The target is a small protein from the bacterial candidate phyla, annotated as the addiction module antitoxin RelB. The site considered here spans its N-terminus, the strand that follows, and one face of a nearby helix. The binder is a 125-residue nanobody.

Target sequence: MKYAIRYSTLIDWKRFQRIPRADQKRIKHAIEEKLTVSPEIFGKPLRQSLFGCRSLRVGEYRVIFKISGRMVDILLFGHRSVVYDTAKKILG

Starting nanobody: QVQLQESGGGLVQPGSSLRLSCAASGFTFSKYSMHWVRQAPGKGPEWVSIIMGYTGSTNYATSVKGRFSISRDNPSKTLYLQMNSLRPEDSAVYYCARNSLSYINPGSLEGLDYRGQGTQVTVSS

In silico complex, binder last:
């Protein structure tokens, strides 16, 4: 395992809990399996107001994160239909 | 309240094996990455191993890799450490420790939020 994972205080955990349990598990598994090892491979770089952030795809969901040295900062989770608009509002 | 209780320590000869257990209660065990940490007399705590909560992926300190094996049983909320080919330098109090959900640094004591009382392992001829 190459990277530490830090969950931002900006995360709305109440909203995460409303995600179906199976999807919650898939999101957490993807973070543990992919972002601890190769976040630069599994995370698609974002552009414009989200420059410097990356997006991990997990089914219908997206995980917005940043890489800083050996740290992966998880910034936001959300359904693909809304996550980028939410990210621009909170992060941009 | 979070409780962690280690057991299975003892006095053994070099080359022996031991299996430590850690009974967990007061939290959703399967969500948390769990660690073993040890502390020899007069020394600071030393990270030993991690098992991840969701994937079950494992990692070890270089001093124990190939000899120790961490595992968990989520239904029984129990963490294990199988210790093989024990050496005198493995003598320590062994603690199980829970990793917080907010920060995970495999191979580090950072982010640990609870530990148990420990179980003594003594390897002596």
């Amino acid at each position: 395992m190459k990277y530490a994972i830090r969950y931002s205080t900006l995360i709305d955990w109440k909203r995460f809990q409303r995600i179906p349990r199976a999807d919650q598990k898939r999101i957490k598994h993807a973070i543990e399996e992919k972002l601890t090892v190769s976040p630069e491979i599994f995370g698609k770089p974002l552009r414009q107001s989200l420059f410097g952030c990356r997006s991990l795809r997990v089914g219908e969901y997206r995980v917005i994160f940043k890489i800083s040295g050996r740290m992966v900062d998880i910034l936001l989770f959300g359904h693909r239909s809304v996550v980028y608009d939410t990210a621009k509002k909170i992060l941009g | 309240q979070v409780q962690l209780q280690e057991s299975g320590g003892g006095l053994v000869q070099p080359g022996s094996s031991l299996r430590l257990s850690c009974a967990a209660s007061g939290f959703t065990f399967s969500k948390y990455s769990m660690h073993w940490v040890r502390q020899a007399p007069g020394k600071g705590p030393e990270w030993v191993s991690i098992i991840m909560g969701y994937t079950g992926s494992t990692n070890y300190a270089t001093s124990v890799k190939g000899r120790f094996s961490i595992s968990r049983d989520n239904p029984s909320k129990t963490l294990y450490l199988q210790m093989n080919s024990l050496r005198p330098e493995d003598s320590a109090v062994y603690y199980c420790a829970r990793n917080s959900l907010s920060y995970i640094n495999p191979g580090s004591l950072e982010g640990l939020d609870y530990r148990g009382q420990g179980t003594q392992v003594t390897v002596s001829s």

Residues are numbered sequentially along each chain, not by an antibody scheme. All structures and effects on binding are a model's predictions, not measurements.

At the start, the nanobody's CDR2 lies against the helix. Its Tyr54 packs against target Lys25, Lys28, His29 and Glu32, its Thr55 hydrogen-bonds to Glu32, and its Met52 touches both Glu32 and target Met1. CDR3 follows the strand, where binder Ser102 and Ile104 pair backbone to backbone with target Tyr7 and Ile5, respectively. Binder Tyr103 covers target Ala4, Arg6 and Met71, while binder Asn105 and Pro106 rest on Ala4 and Met1. Each variant is built on, and compared with, the best design so far, called the reference.

According to the model, I50W+T55H likely diminishes binding greatly. Binder Ile50 only grazes target Met1, but Thr55 fits closely against target His29, Glu32 and Glu33. The variant cannot be placed reliably, so its contacts are unknown. A histidine ring may be too large for the threonine's niche, although the bulky tryptophan could also be responsible.

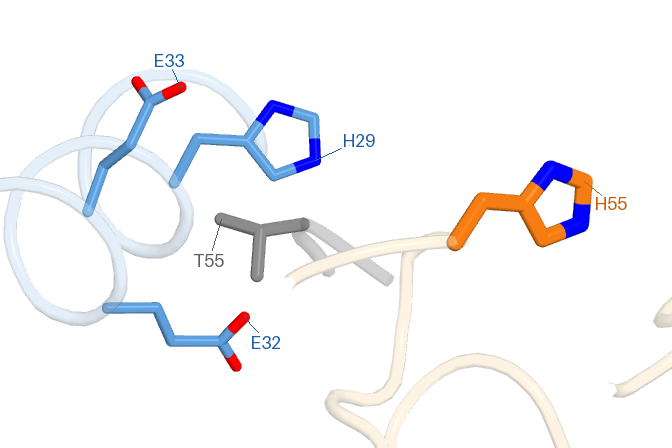
T55H overlaid on the reference pose, with the old side chain in gray, the new one in orange, and target His29, Glu32 and Glu33 in blue. Each close-up shows one of several predicted models, with close polar atoms joined by dashes; the description keeps to bonds found in a majority of the models.

S57D is predicted to weaken binding severely. In the reference, Ser57 of CDR2 merely brushes target Met1, yet this mutation alone leaves no dependable complex. Charge is a plausible cause, since aspartate adds a carboxylate to a loop that faces target Glu32 and Glu33.

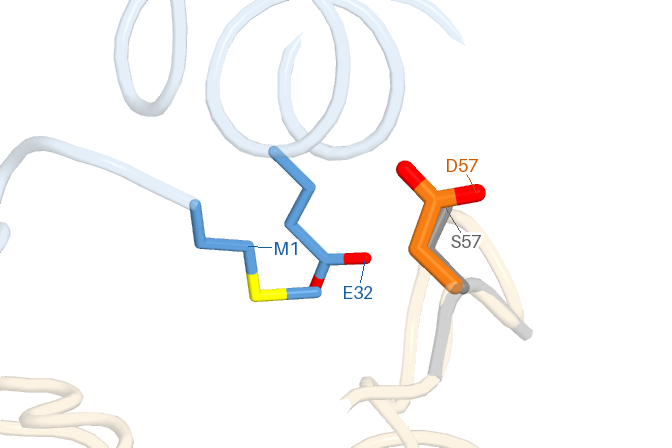
S57D overlaid on the reference pose, with target Met1 and Glu32.

For I50T+S102G, the computed verdict is a large loss. No convincing binding mode remains. Threonine makes binder position 50, at the margin of target Met1, smaller and more polar. Glycine could in principle keep the backbone bond from binder position 102 to target Tyr7, but its flexibility may loosen CDR3. The two effects cannot be separated here.

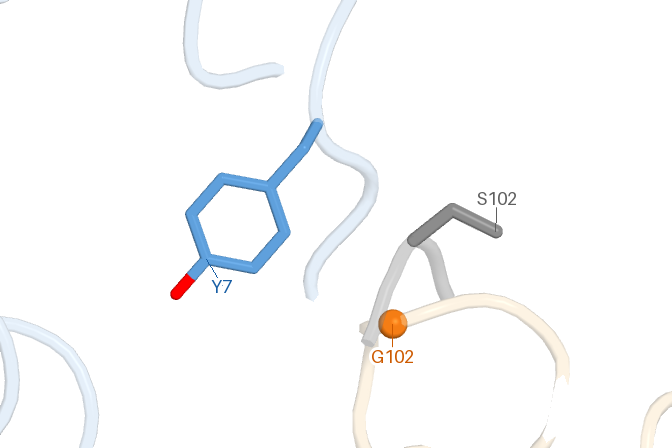
S102G overlaid on the reference pose, with target Tyr7.

With Y54W+I104V, modelled binding deteriorates sharply relative to the reference. The nanobody no longer settles in a definite orientation. Its Tyr54 normally lies along the target helix, where the wider indole may not fit. Valine retains the backbone groups through which binder Ile104 bonds to target Ile5, so any harm there would presumably come from shortening the side chain.

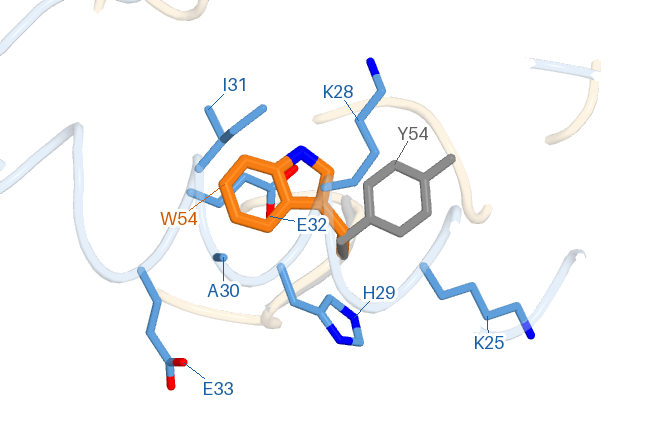
Y54W overlaid on the reference pose, with the target helix, including Lys25, Lys28, His29 and Glu32.

When Y54I+T55S is applied, binding is expected to strengthen, and this variant becomes the reference. Binder Ile54 still packs against target Lys28, His29 and Glu32, but gives up the contact with Lys25 and the backbone hydrogen bond to His29. Binder Ser55 keeps the hydrogen bonding to Glu32 while packing only against His29. These thinner contacts do not explain the gain. Removing threonine's methyl group may let the loop sit more comfortably, but neither mutation is tested alone.

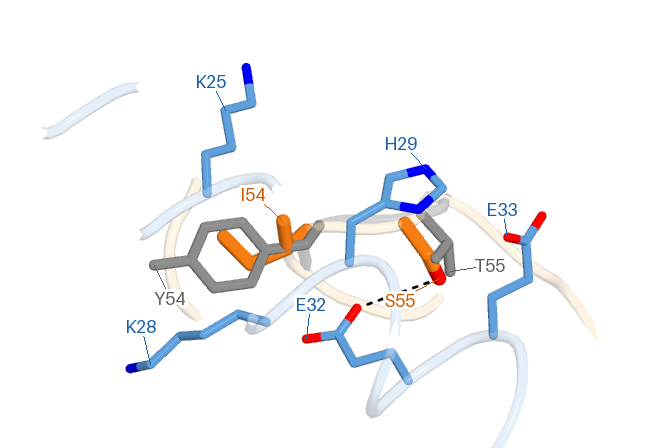
Y54I+T55S, with target Lys25, Lys28, His29, Glu32 and Glu33.

Carrying K31D, the binder forms a predicted interaction stronger than that of the reference, and the mutation is kept. Neither lysine nor aspartate at this CDR1 position makes a steady target contact here, although binder Ser55 gains packing against target Glu32. The benefit may be electrostatic, as a negative charge should suit a target helix bearing Arg21, Lys25 and Lys28 better than a positive one.

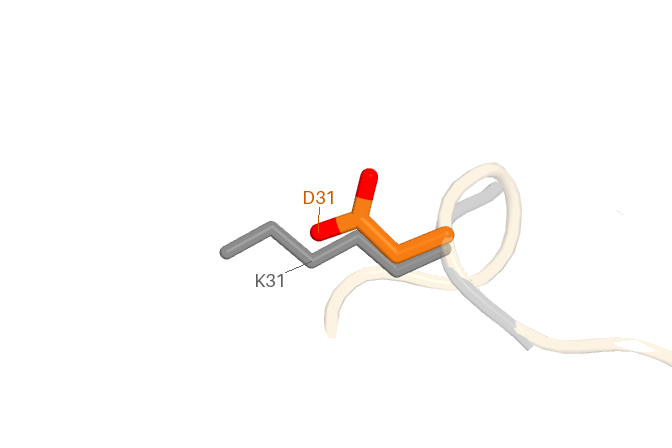
K31D, with no target residue near enough to be drawn.

The model suggests that S57N+L101I diminishes binding. Binder Asn57 packs against target Met1, which serine only skims, while binder position 101 stays at the fringe of target Tyr7 with either side chain. Meanwhile, binder Ser55 loses its packing against target Glu32. The added contact may therefore come at the price of a small shift in CDR2.

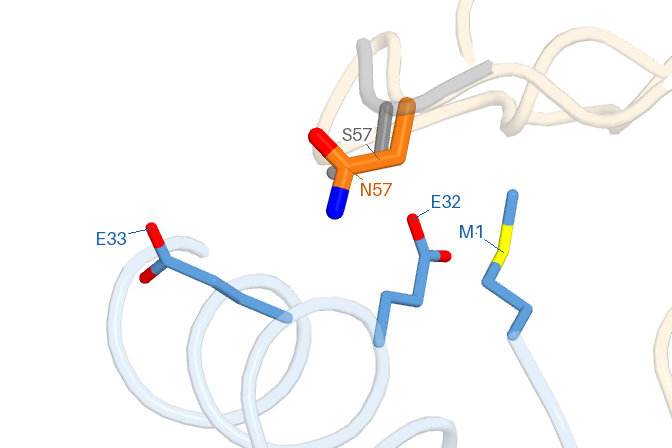
S57N, with target Met1, Glu32 and Glu33.

M52F+S55T greatly weakens predicted binding. In the reference, binder Met52 and Ser55 both touch target Glu32, whereas the variant has no trustworthy placement. Exchanging a flexible chain for a rigid ring, while restoring a methyl group nearby, may crowd the space around that glutamate.

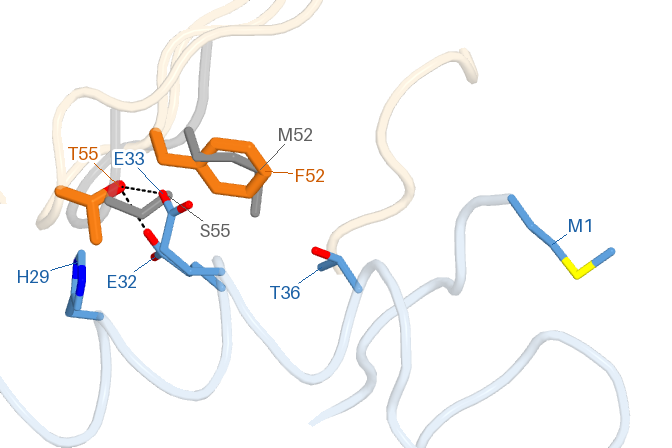
M52F+S55T, with target Met1, His29, Glu32, Glu33 and Thr36.

The model's verdict on S55T+S102I is a heavy loss. The mutations affect hydrogen-bonding positions in both loops, one facing target Glu32 and the other target Tyr7, and no well-defined complex results. Threonine is accommodated in the starting design, so if it is harmful here, the harm presumably depends on context, such as the neighbouring Ile54.

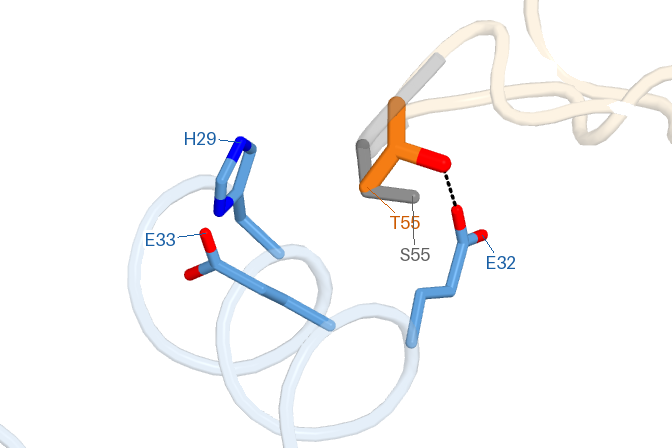
S55T, with target His29, Glu32 and Glu33.

For L101S+I104F, computed binding falls far below that of the reference. Binder Leu101 has little contact with target Tyr7, but its hydrophobic bulk may support CDR3 in a way serine cannot. Phenylalanine at binder position 104 may obstruct the backbone pairing with target Ile5. With the variant's placement uncertain, both readings remain conjecture.

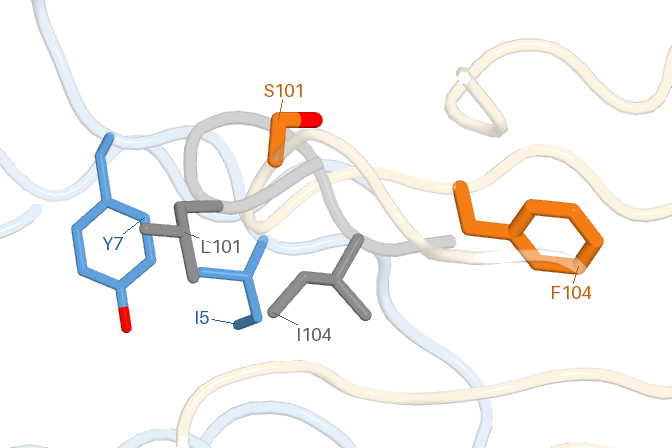
L101S+I104F overlaid on the reference pose, with target Ile5 and Tyr7.

When T58H+S102G is introduced, binding is expected to weaken. Binder His58, like the threonine before it, hardly reaches target Met1, and Gly102 preserves the backbone bond to target Tyr7. Further along CDR3, however, Pro106 loses a contact that it makes with target Tyr3 in the reference. This is consistent with glycine loosening the loop, though histidine may contribute to the loss.

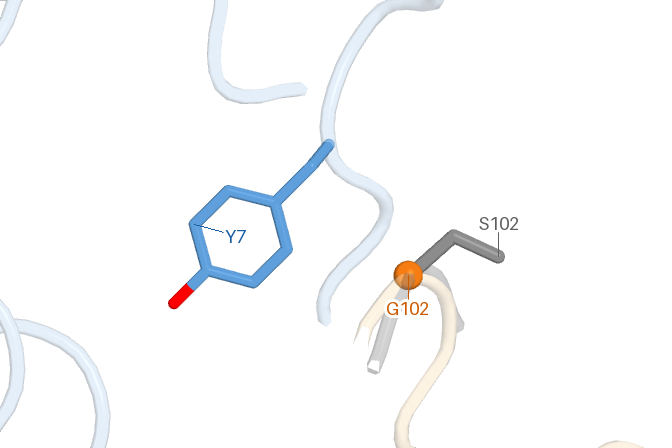
S102G, with target Tyr7.

Carrying S55T+S102K, the binder has a far weaker modelled interaction than the reference. The complex is too uncertain to show whether the hydrogen bonds to target Glu32 and Tyr7 survive. Suspicion falls on S55T, which has now fared badly with three different partner mutations, always beside binder Ile54. Two adjacent β-branched residues may restrict how CDR2 meets the helix.

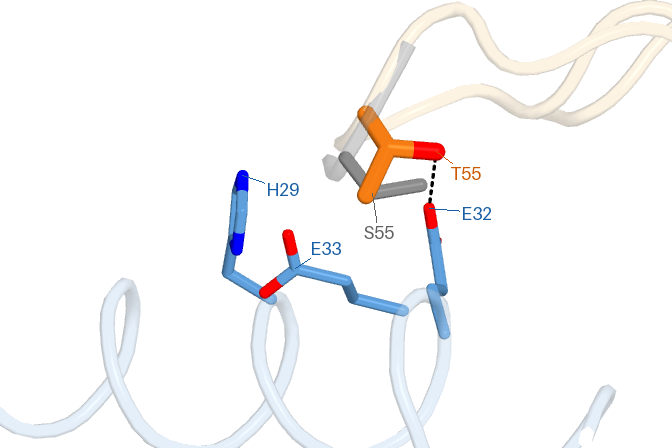
S55T beside target His29, Glu32 and Glu33.

By the model's account, M52F+P106I likely diminishes binding by a wide margin. Binder Phe52 keeps contact with target Glu32 but trades Met1 for Thr36. Binder Ile106 touches target Lys2 in place of Met1 and Tyr3. Both positions thus let go of the target's first residue, and CDR3 also loses the backbone restraint of proline.

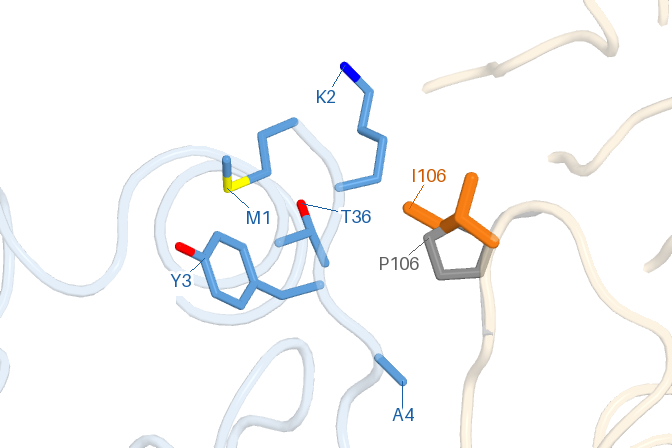
P106I, with target Met1, Lys2, Tyr3, Ala4 and Thr36.

M52W+S57W is computed to weaken binding drastically. Binder Met52 normally packs against target Met1 and Glu32, with Ser57 lightly touching target Met1 and Glu33. The variant finds no reliable fit, probably because two indole rings demand more room than this corner offers.

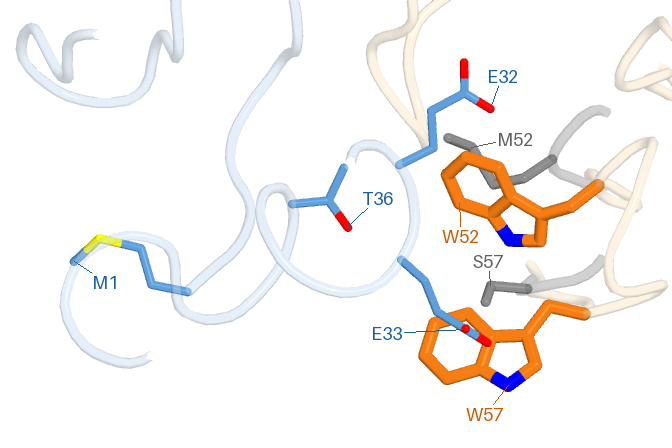
M52W+S57W, with target Met1, Glu32, Glu33 and Thr36.

For I54Y+S102K, the predicted verdict is a large gain, and the variant becomes the reference. Binder Tyr54 recovers the packing against target Lys25 and the backbone hydrogen bond to His29, its long ring covering more of the helix than isoleucine does. Binder Ser55 adds contact with target Glu33 and loses a hydrogen bond to Glu32, though its backbone bond there persists.

Binder Lys102 pairs with target Tyr7 just as serine does. The visible gains lie in CDR2, but the credit cannot be divided between the mutations. Lysine is evidently acceptable in this setting, which further suggests that threonine is the liability in S55T+S102K.

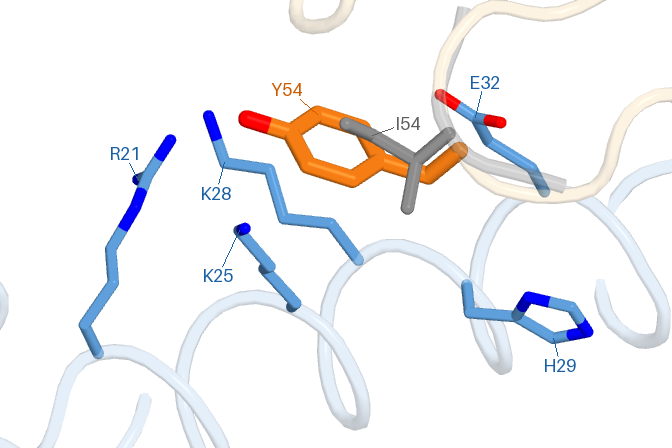
I54Y, with target Arg21, Lys25, Lys28, His29 and Glu32.

With Y103W+P106W, predicted binding deteriorates steeply relative to the reference. Binder Trp103 holds target Arg6 and Met71 but loses Ala4. Binder Trp106 spreads over target Met1, Lys2, Tyr3, Ala4 and Thr36, where proline touches only Met1, and binder Ile104 gains contact with target Glu32. The broader packing does not account for the loss, which may instead reflect a distorted CDR3.

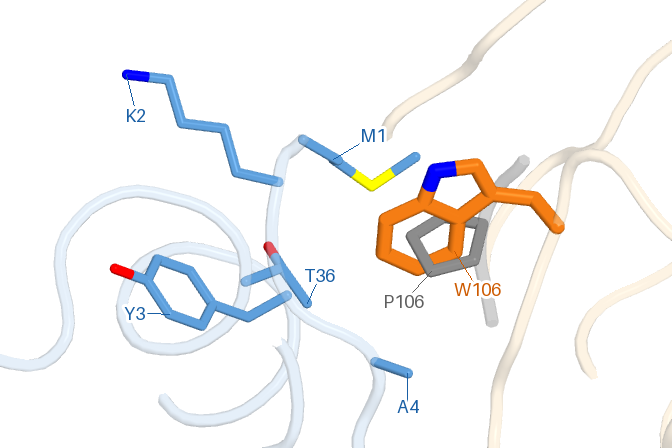
P106W, with target Met1, Lys2, Tyr3, Ala4 and Thr36.

When Y54G is applied, binding is expected to weaken greatly. Glycine removes the ring that lies across target Lys25, Lys28, His29 and Glu32, and the nanobody can no longer be positioned with confidence. This single mutation isolates the importance of binder position 54, probably both as a packing surface and as a restraint on CDR2.

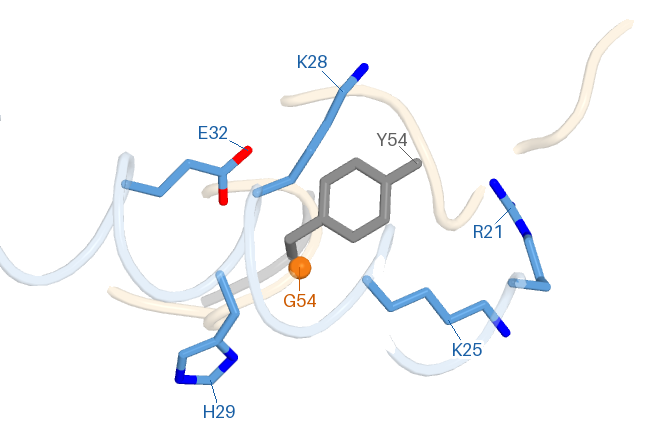
Y54G overlaid on the reference pose, with target Arg21, Lys25, Lys28, His29 and Glu32.

The best design overall is the variant produced by I54Y+S102K, which differs from the start by K31D+T55S+S102K. It is predicted to bind far better than the starting nanobody. Its interface is modelled with confidence and includes a salt bridge between binder Asp31 and target Arg21.

Final nanobody: QVQLQESGGGLVQPGSSLRLSCAASGFTFSDYSMHWVRQAPGKGPEWVSIIMGYSGSTNYATSVKGRFSISRDNPSKTLYLQMNSLRPEDSAVYYCARNSLKYINPGSLEGLDYRGQGTQVTVSS

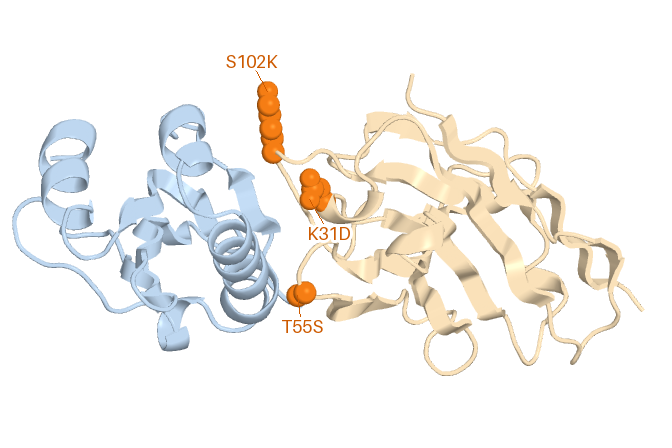
The whole final complex, with the target in pale blue, the binder in pale orange, and the side chains that differ from the start as orange spheres.

The predictions favor a binder that holds the target's helix and strand together. Against the helix, they favor tyrosine at binder position 54, a small serine at 55 beside target Glu32, and a flexible methionine at 52 reaching target Met1. Isoleucine is workable at 54 when serine follows it. At binder position 31, aspartate is preferred to lysine, plausibly because it complements the basic end of the helix.

Along the strand, the favored design pairs the backbones of binder Lys102 and Ile104 with target Tyr7 and Ile5, while binder Tyr103, Asn105 and Pro106 supply the packing. The clearest things to avoid in the binder are glycine at 54 and aspartate at 57. Paired mutations also argue, less directly, against threonine at 55 beside Ile54, aromatic rings at 52, glycine at 102, and replacing Ile104 or Pro106. Every variant that adds tryptophan fares far worse in the model, so this site appears to reward close fit over added bulk.